# Side-chain replacements in a minibinder against Nitrospinota cytochrome c

Target, cytochrome c from Nitrospinota (possibly a single domain): MRRQRRVRIWVRGIMVFFAGGLFLGSSVWAEESGQCPQPRFTGKAPDAVYNLKNPLEPNPENLSAGEVLFQNRAKPMPCKMCHGVKGDGQGPMSKGFDPPPRNFTCAQTINGVPDGQLFWIIQNGSPGTGMLAFKSLKDDQVWQVVLFIRKLVQP

Starting minibinder: QELFSKYDPEEFRKIFAAFEKLSPKDQRDVIRELEAIVESDGDMSEEEKEDFYILIDYLKRKQR

The predicted pose of the binder on its target:
């Protein structure tokens, strides 16, 4: 009986220090790729841009142009390389980013984001993230990508 | 060099930093996907292809 009480006391003392230090880190681990929703705050665009509505109609020509940019042509790297061909935030580069790329299929994340905010982020990047600034795209091309992104949302 | 004349070097630092964190398999997948884009897009100009091949070459130098 004395040896088991000693072992219990030692095990309690050791476990208190061990449990207190390591367990907290696991509970607050980084956002996962493809998570829905993604609640992290994103720096707001200037008010004039934030309030813009997409001036382009979601017609087949504009949607096709947006898709081609997203999948193939956007420079320095096509959007799908990070966001995935389906826009789910799980592109082949996605695991290299913290926070992970936005999951555009997630209505809870993306439906509350104004067109002007998406436009701004594509042109300028998002501070504190690995989102690239696509300065080489013309305004019409950025608006075409925004139209295509809206088609990726799943209710 | 031509990429730096067209694009901010900071954007390439983001790309390279993220790529270097990938597993060897994921690094191969990135390169394969970029190569597939160049080979499959029949309307891509020679300048656009060259930009992608320069990026691909830099990524290959960084593979684990």
């Amino acid at each position: 009986m004395r040896r088991q009480r000693r072992v219990r006391i030692w095990v309690r003392g050791i476990m208190v220090f061990f449990a207190g230090g390591l367990f907290l880190g696991s509970s607050v681990w980084a956002e996962e790729s493809g998570q829905c929703p993604q609640p992290r705050f994103t720096g707001k665009a200037p008010d004039a841009v934030y309030n813009l509505k997409n001036p382009l109609e979601p017609n087949p020509e504009n949607l096709s142009a947006g898709e081609v940019l997203f999948q193939n042509r956007a420079k320095p790297m096509p959007c799908k390389m990070c966001h995935g061909v389906k826009g789910d935030g799980q592109g082949p580069m996605s695991k290299g980013f913290d926070p992970p790329p936005r999951n555009f299929t997630c209505a809870q994340t993306i439906n509350g984001v104004p067109d002007g905010q998406l436009f701004w982020i594509i042109q300028n990047g998002s501070p504190g993230t690995g989102m690239l600034a696509f300065k080489s795209l013309k305004d019409d091309q950025v608006w075409q990508v925004v139209l295509f992104i809206r088609k990726l949302v799943q209710p | 060099q031509e990429l730096f004349s067209k694009y901010d070097p900071e954007e390439f630092r983001k790309i390279f930093a993220a790529f270097e964190k990938l597993s060897p398999k994921d690094q191969r997948d990135v390169i394969r996907e970029l190569e597939a884009i160049v080979e499959s897009d029949g309307d891509m100009s020679e300048e656009e292809k060259e930009d992608f091949y320069i990026l691909i070459d830099y990524l290959k130098r960084k593979q684990r």

The site combines a largely nonpolar surface (Pro76, Met77, Pro78, Met81, Met93, Phe97, Leu132) with a polar stretch (Asn72, Arg73, Lys75). The binder has 64 residues, so every higher residue number below belongs to the target.

All structures and binding effects are computed estimates that await experimental confirmation. Each variant is compared with the reference, initially the starting design, and its replacements are carried forward only if it is predicted to bind better.

## 1. Leu55→Tyr

Leu55, in the binder's fourth helix, only grazes target Pro76 and Met77. Given Leu55→Tyr, the variant is expected to fall short of the reference in binding. Tyrosine packs against Met77, but the Phe12–Pro76 contact and Asp51–Lys75 salt bridge disappear, suggesting that the ring displaces its neighbors.

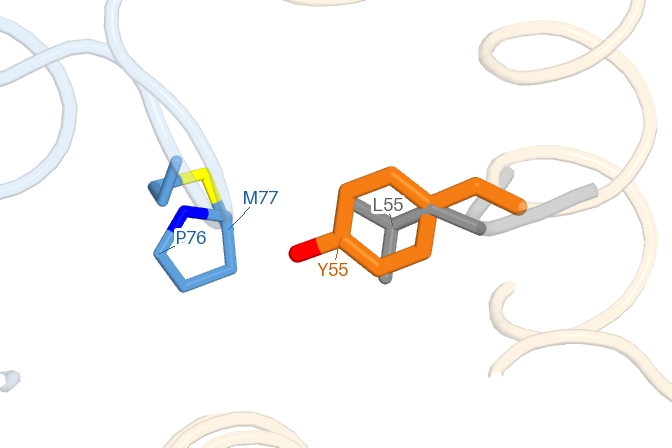
Leu55→Tyr beside Pro76 and Met77, with the old side chain gray, the new one orange and target residues blue. Dashes in these pictures mark polar contacts in a single prediction; the text goes by what most predictions agree on, which may be fewer bonds.

## 2. Glu11→Met + Ala18→Trp + Leu22→Trp + Phe52→Tyr

Glu11 hydrogen-bonds to the target's Ala133 backbone, Ala18 meets Gly96 and Phe97, Leu22 covers Met93 and Lys95, and Phe52 touches Lys75 and Pro78. The modelled interaction loses much strength against the reference. Tyr52 adds backbone hydrogen bonds, but Met11 cannot keep the Ala133 bond, and Trp22 loses Lys95. Phe19 also leaves Met93, possibly crowded out by the tryptophans.

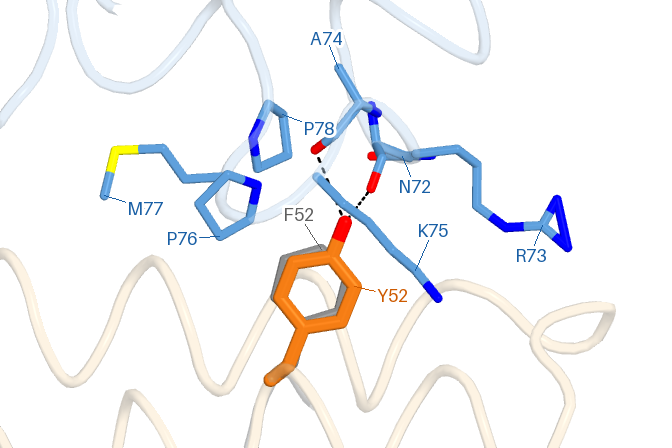
Phe52→Tyr with target residues Asn72 through Pro78.

## 3. Asp26→Ile + Ile37→Tyr + Asp41→Ala + Phe52→Trp

Asp26 skims target Lys95, Ile37 packs against Asn72, Pro78 and Lys80, Asp41 pairs with Arg73, and Phe52 meets Lys75 and Pro78. This set is a predicted loser for binding. Trp52 reaches Pro76 and Met77, but Tyr37 retains only Asn72 and Ala41 has no salt bridge. These losses may outweigh the new packing.

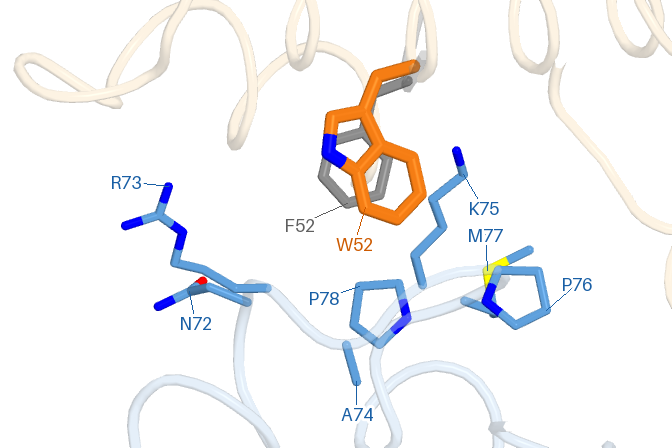
Phe52→Trp with target residues Asn72 through Pro78.

## 4. Ala18→Thr

Ala18, in the second helix, faces target Gly96 and Phe97. Ala18→Thr is likely a wash for predicted binding. Threonine additionally reaches Met93, while contacts elsewhere come and go. The position appears to tolerate a little more volume without benefiting.

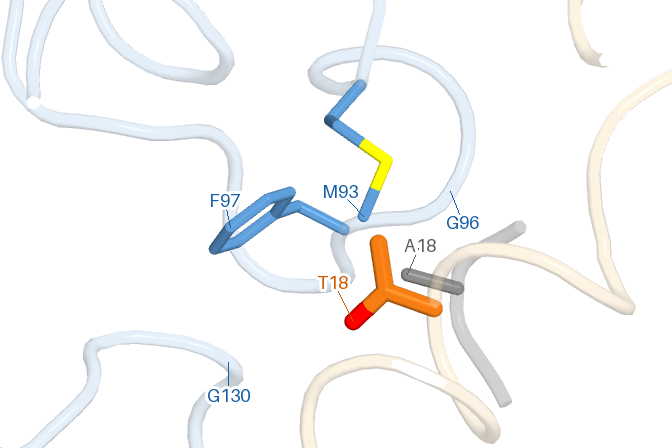
Ala18→Thr near Met93, Gly96, Phe97 and Gly130.

## 5. Asp43→Glu

Asp43, in a binder loop, hydrogen-bonds through its backbone to target Arg73. Given Asp43→Glu, the variant is expected to roughly equal the reference in binding. Glutamate keeps the charge but only brushes Arg73, so the backbone bond may contribute little.

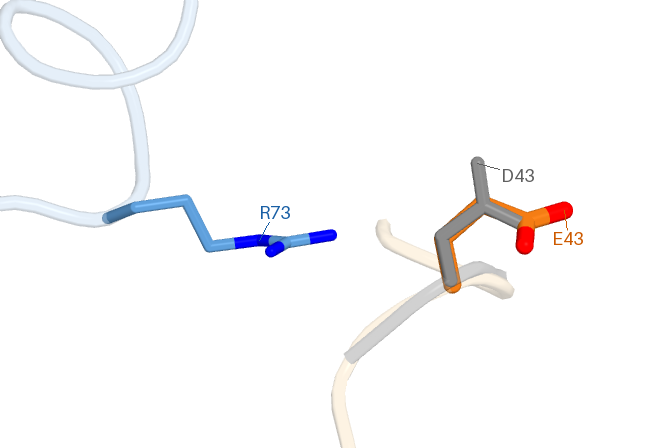
Asp43→Glu beside Arg73.

## 6. Glu11→Leu + Phe12→Met + Glu33→Lys + Phe52→Tyr

Glu11 bonds to target Ala133, Phe12 touches Pro76, Glu33 touches Met81, and Phe52 meets Lys75 and Pro78. The computed interaction loses strength against the reference. Tyr52 again bonds to the Asn72 and Ala74 backbone, and Lys33 reaches Pro92. Leu11 forfeits the Ala133 bond, a possible cause, as is the positive charge placed near Lys80.

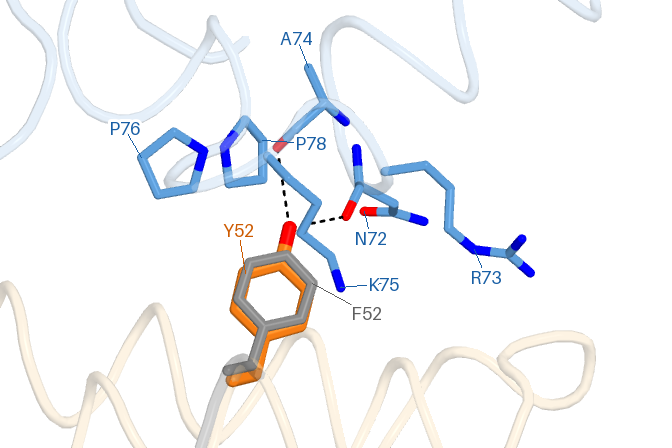
Phe52→Tyr near Asn72, Ala74, Lys75 and Pro78.

## 7. Glu11→Gln + Phe19→Tyr + Leu22→His + Asp41→Asn

Glu11 bonds to target Ala133, Phe19 and Leu22 share Met93, and Asp41 pairs with Arg73. The combination is a predicted loser for binding. Gln11 keeps its bond, His22 bonds to the Pro92 backbone, and Asn41 turns to Asn72 while Asp43 takes over the salt bridge. More polar side chains around the hydrophobic Met93 may explain the decline.

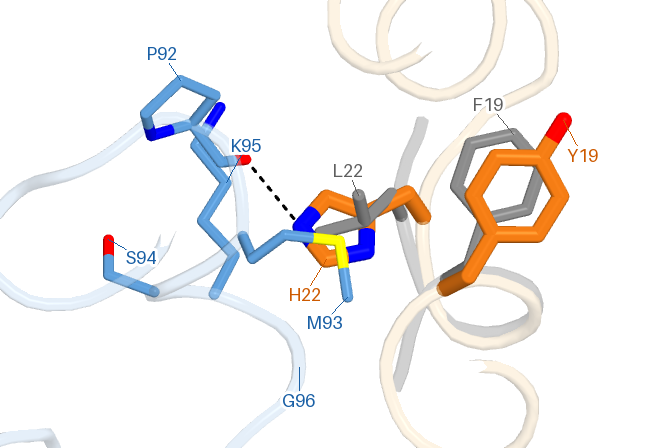
Leu22→His + Phe19→Tyr with target residues Pro92 through Gly96.

## 8. Ile15→Leu + Ala18→Gln + Ile37→Val + Asp41→Glu

Ile15 sits against target Pro76, Met77 and Leu132, Ala18 against Gly96 and Phe97, and Ile37 against Asn72, Pro78 and Lys80; Asp41 pairs with Arg73. The set is likely a wash for modelled binding. Leu15 loses Pro76, Gln18 trades Gly96 for Gly130, Val37 loses Lys80, and Glu41 makes no lasting contact. New contacts from binder Lys6 and Tyr7 may compensate.

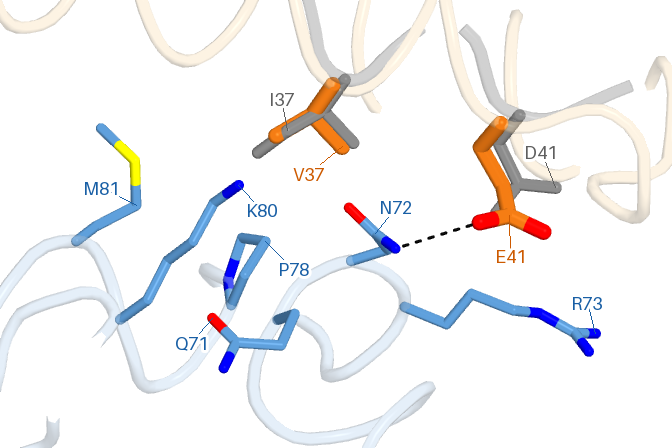
Ile37→Val + Asp41→Glu near Asn72, Arg73, Pro78 and Lys80.

## 9. Tyr7→Trp + Asp43→Tyr + Glu48→Lys + Asp51→Gln

Tyr7 touches target Lys75 and Ser136, Asp43 bonds to Arg73, and Glu48 and Asp51 form salt bridges with Arg73 and Lys75, respectively. Given these replacements, the variant is expected to bind less well than the reference. Gln51 still hydrogen-bonds to Lys75, but the salt bridges from positions 48 and 51 vanish. Removing acids and adding lysine plausibly suits this basic stretch poorly.

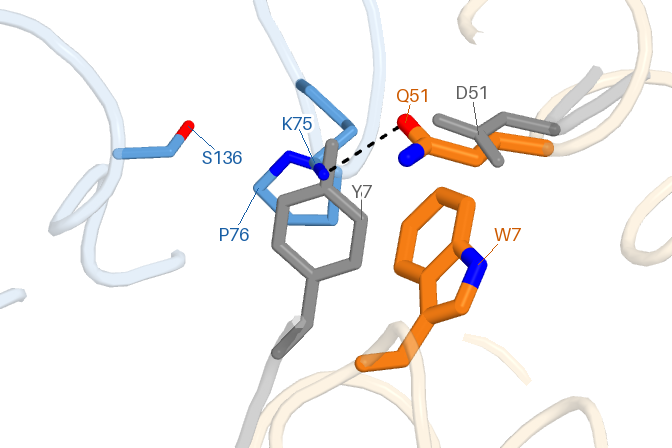
Tyr7→Trp + Asp51→Gln near Lys75, Pro76 and Ser136.

## 10. Glu11→Gln + Ile37→Val + Ser40→Glu + Met44→Leu

Glu11 bonds to target Ala133, Ile37 meets Asn72, Pro78 and Lys80, Ser40 has no stable contact, and Met44 grazes Asn72 and Arg73. The modelled interaction roughly keeps the strength of the reference. Gln11 preserves the hydrogen bond, which apparently needs no charge, and Val37 holds Asn72 and Pro78. Leu44 packs against Arg73, perhaps offsetting the lost Asp41 salt bridge.

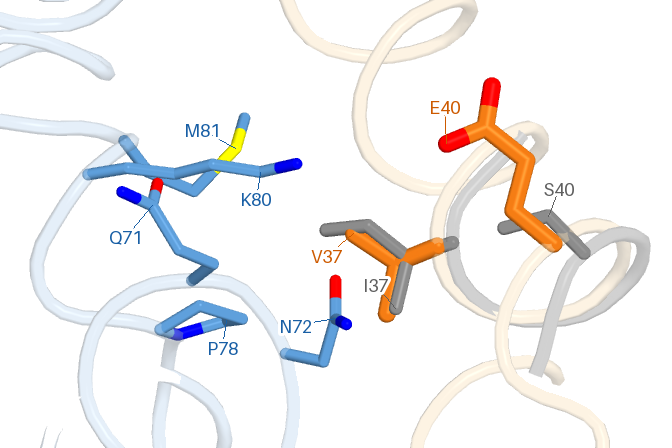
Ile37→Val + Ser40→Glu near Gln71, Asn72, Pro78 and Lys80.

## 11. Phe19→Leu

Phe19, in the second helix, rests on target Met93. Phe19→Leu is a predicted loser for binding. Leucine still touches Met93, and Glu33 even gains a salt bridge with Lys80, so the contacts alone do not explain the result. A broad, nonpolar ring may fit the methionine better.

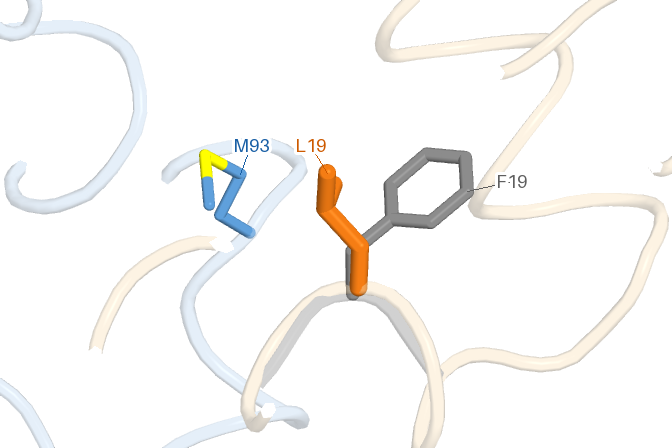
Phe19→Leu beside Met93.

## 12. Leu22→Ala

Leu22, in the loop after the second helix, covers target Met93 and Lys95. Leu22→Ala is likely a setback for predicted binding. Alanine reaches neither residue and only skims Pro92. The lost hydrophobic cover probably outweighs new packing by Leu34 and Glu48.

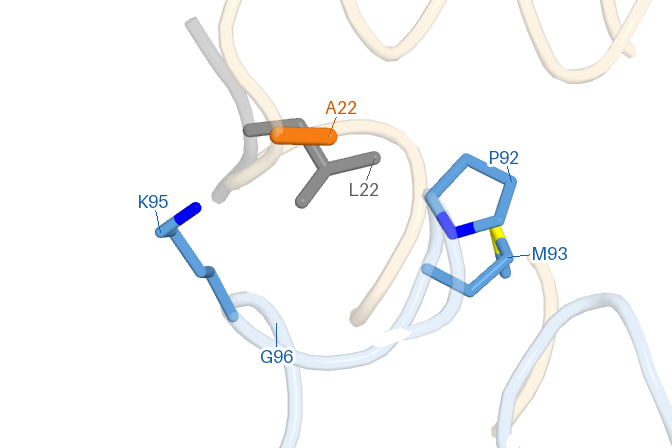
Leu22→Ala near Pro92, Met93, Lys95 and Gly96.

## 13. Phe12→Leu + Lys14→Glu + Leu22→Arg + Phe52→Leu

Phe12 touches target Pro76, Lys14 bonds to the Met131 backbone, Leu22 covers Met93 and Lys95, and Phe52 meets Lys75 and Pro78. Given these replacements, the variant is expected to fall far short of the reference in binding. The binder shifts, Arg22 leaves Met93 and pairs with Asp98, and positions 11 and 14 lose their bonds to the target backbone. Losing these anchors together may account for the large decline.

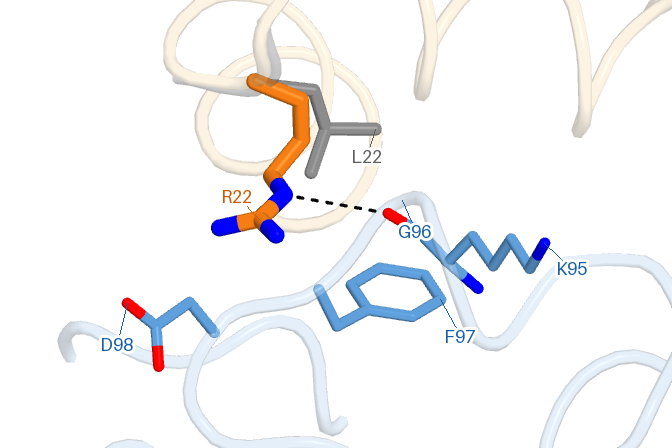
Leu22→Arg near Lys95 through Asp98, with the old binder superposed on the new pose.

## 14. Lys21→Tyr + Leu22→Trp + Leu34→Thr + Glu48→Phe

Lys21 touches target Gly96, Leu22 covers Met93 and Lys95, Leu34 meets Met81, and Glu48 pairs with Arg73. The computed interaction is far weaker than that of the reference. No reliable binding arrangement emerges, so contacts cannot identify the cause. Added bulk near Met93 and a smaller, polar residue at Met81 are both candidates.

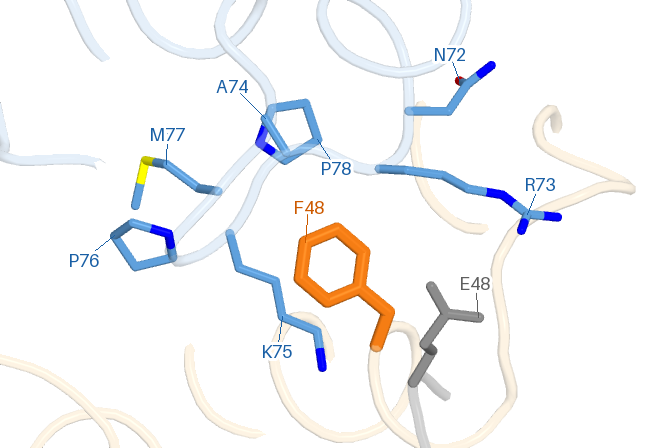
Glu48→Phe with target residues Asn72 through Pro78.

## 15. Ile15→Leu + Glu33→Trp + Glu48→Trp + Phe52→Ala

Ile15 meets target Pro76, Met77 and Leu132, Glu33 touches Met81, Glu48 pairs with Arg73, and Phe52 meets Lys75 and Pro78. This set is a predicted loser for binding. Leu15 keeps its partners and both tryptophans broaden their contacts. However, Ala52 and Ile37 both lose Pro78, and uncovering that proline may be the cost.

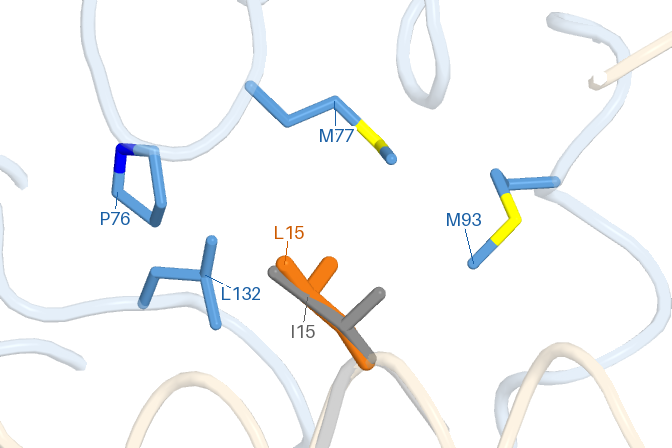
Ile15→Leu near Pro76, Met77, Met93 and Leu132.

## 16. Asp43→Gly

The loop residue Asp43 offers a backbone hydrogen bond to target Arg73. Asp43→Gly is likely an improvement in predicted binding, and it enters the reference. Glycine only brushes Arg73. Lys6 bonds to Lys75, Tyr7 reaches Pro76 and Asp41 reaches Asn72, while the Glu48 salt bridge and the Phe12–Pro76 and Phe52–Lys75 contacts lapse. Similar shifts accompany neutral variants, so they explain little. Glycine may let the loop adopt a shape that aspartate and glutamate disfavor.

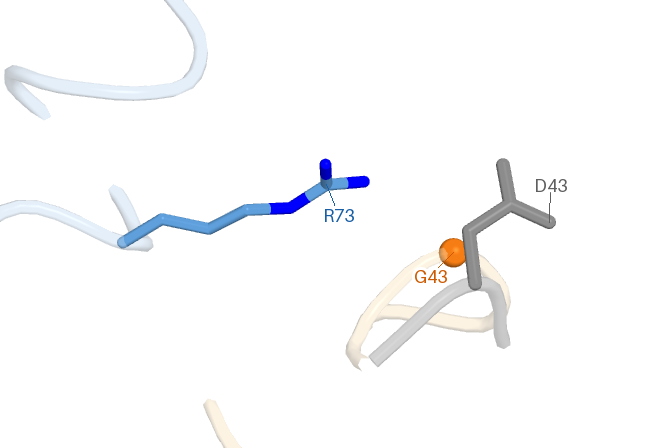
Asp43→Gly beside Arg73.

## 17. Phe12→Ala + Val30→Ala + Glu48→Leu + Phe52→Met

In the Gly43 reference, Phe12 has no stable target contact, Val30 meets Met81, Pro92 and Met93, Glu48 grazes Arg73, and Phe52 touches Arg73 and Pro78. Given these replacements, the variant is expected to surpass the reference in binding, and all are retained. Leu48 packs against Arg73 and Lys75, presumably along their aliphatic stems. Met52 holds Pro78, Ala30 keeps only Met93, and Leu34 gains Met77. Smaller side chains may let the helices settle closer, although no single replacement can be credited.

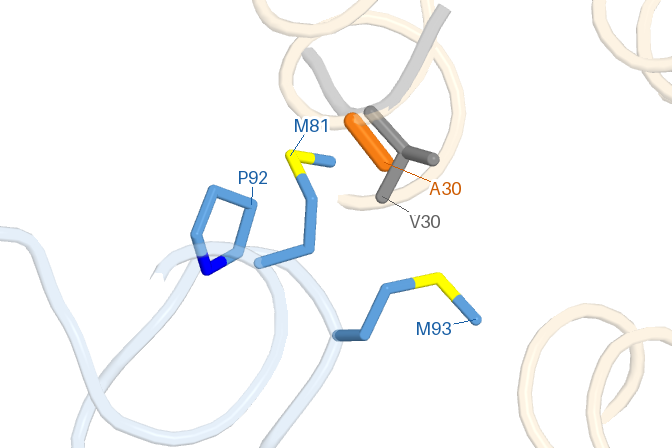
Val30→Ala near Met81, Pro92 and Met93.

## Final design and target preferences

The best design by prediction carries Phe12→Ala + Val30→Ala + Asp43→Gly + Glu48→Leu + Phe52→Met: QELFSKYDPEEARKIFAAFEKLSPKDQRDAIRELEAIVESDGGMSEELKEDMYILIDYLKRKQR

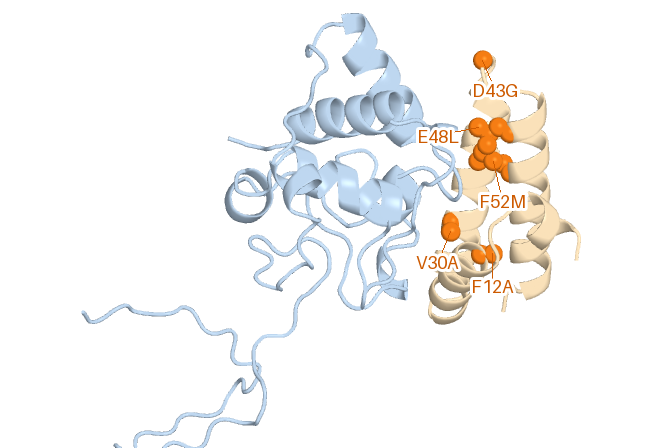
The final complex, with the target pale blue, the binder pale orange and side chains that differ from the start as orange spheres.

The predictions favor a nonpolar binder face with polar contacts around it. Single replacements support Phe19 and Leu22 against target Met93, glycine at loop position 43, and leucine over tyrosine at 55. Position 18 accepts alanine or threonine.

Evidence from combined replacements is less direct. It favors aliphatic residues at 15, 34 and 37 over target Met77, Met81 and Pro78, with Met52 also covering Pro78 and Leu48 lying along Arg73 and Lys75. Alanine is accommodated at 12 and 30. The favored polar residues are glutamate or glutamine at 11 and lysine at 14, bonding to the target backbone, and Asp51 opposite Lys75. The Asp41 salt bridge to Arg73 persists in the final model but appears dispensable.

The predictions argue against shrinking Phe19 or Leu22 and, more tentatively, against bulky or polar residues at 22, uncovering Pro78, and stripping several acids from opposite Arg73 and Lys75. Large aromatic replacements often add contacts, yet no variant that introduces one is predicted to bind better.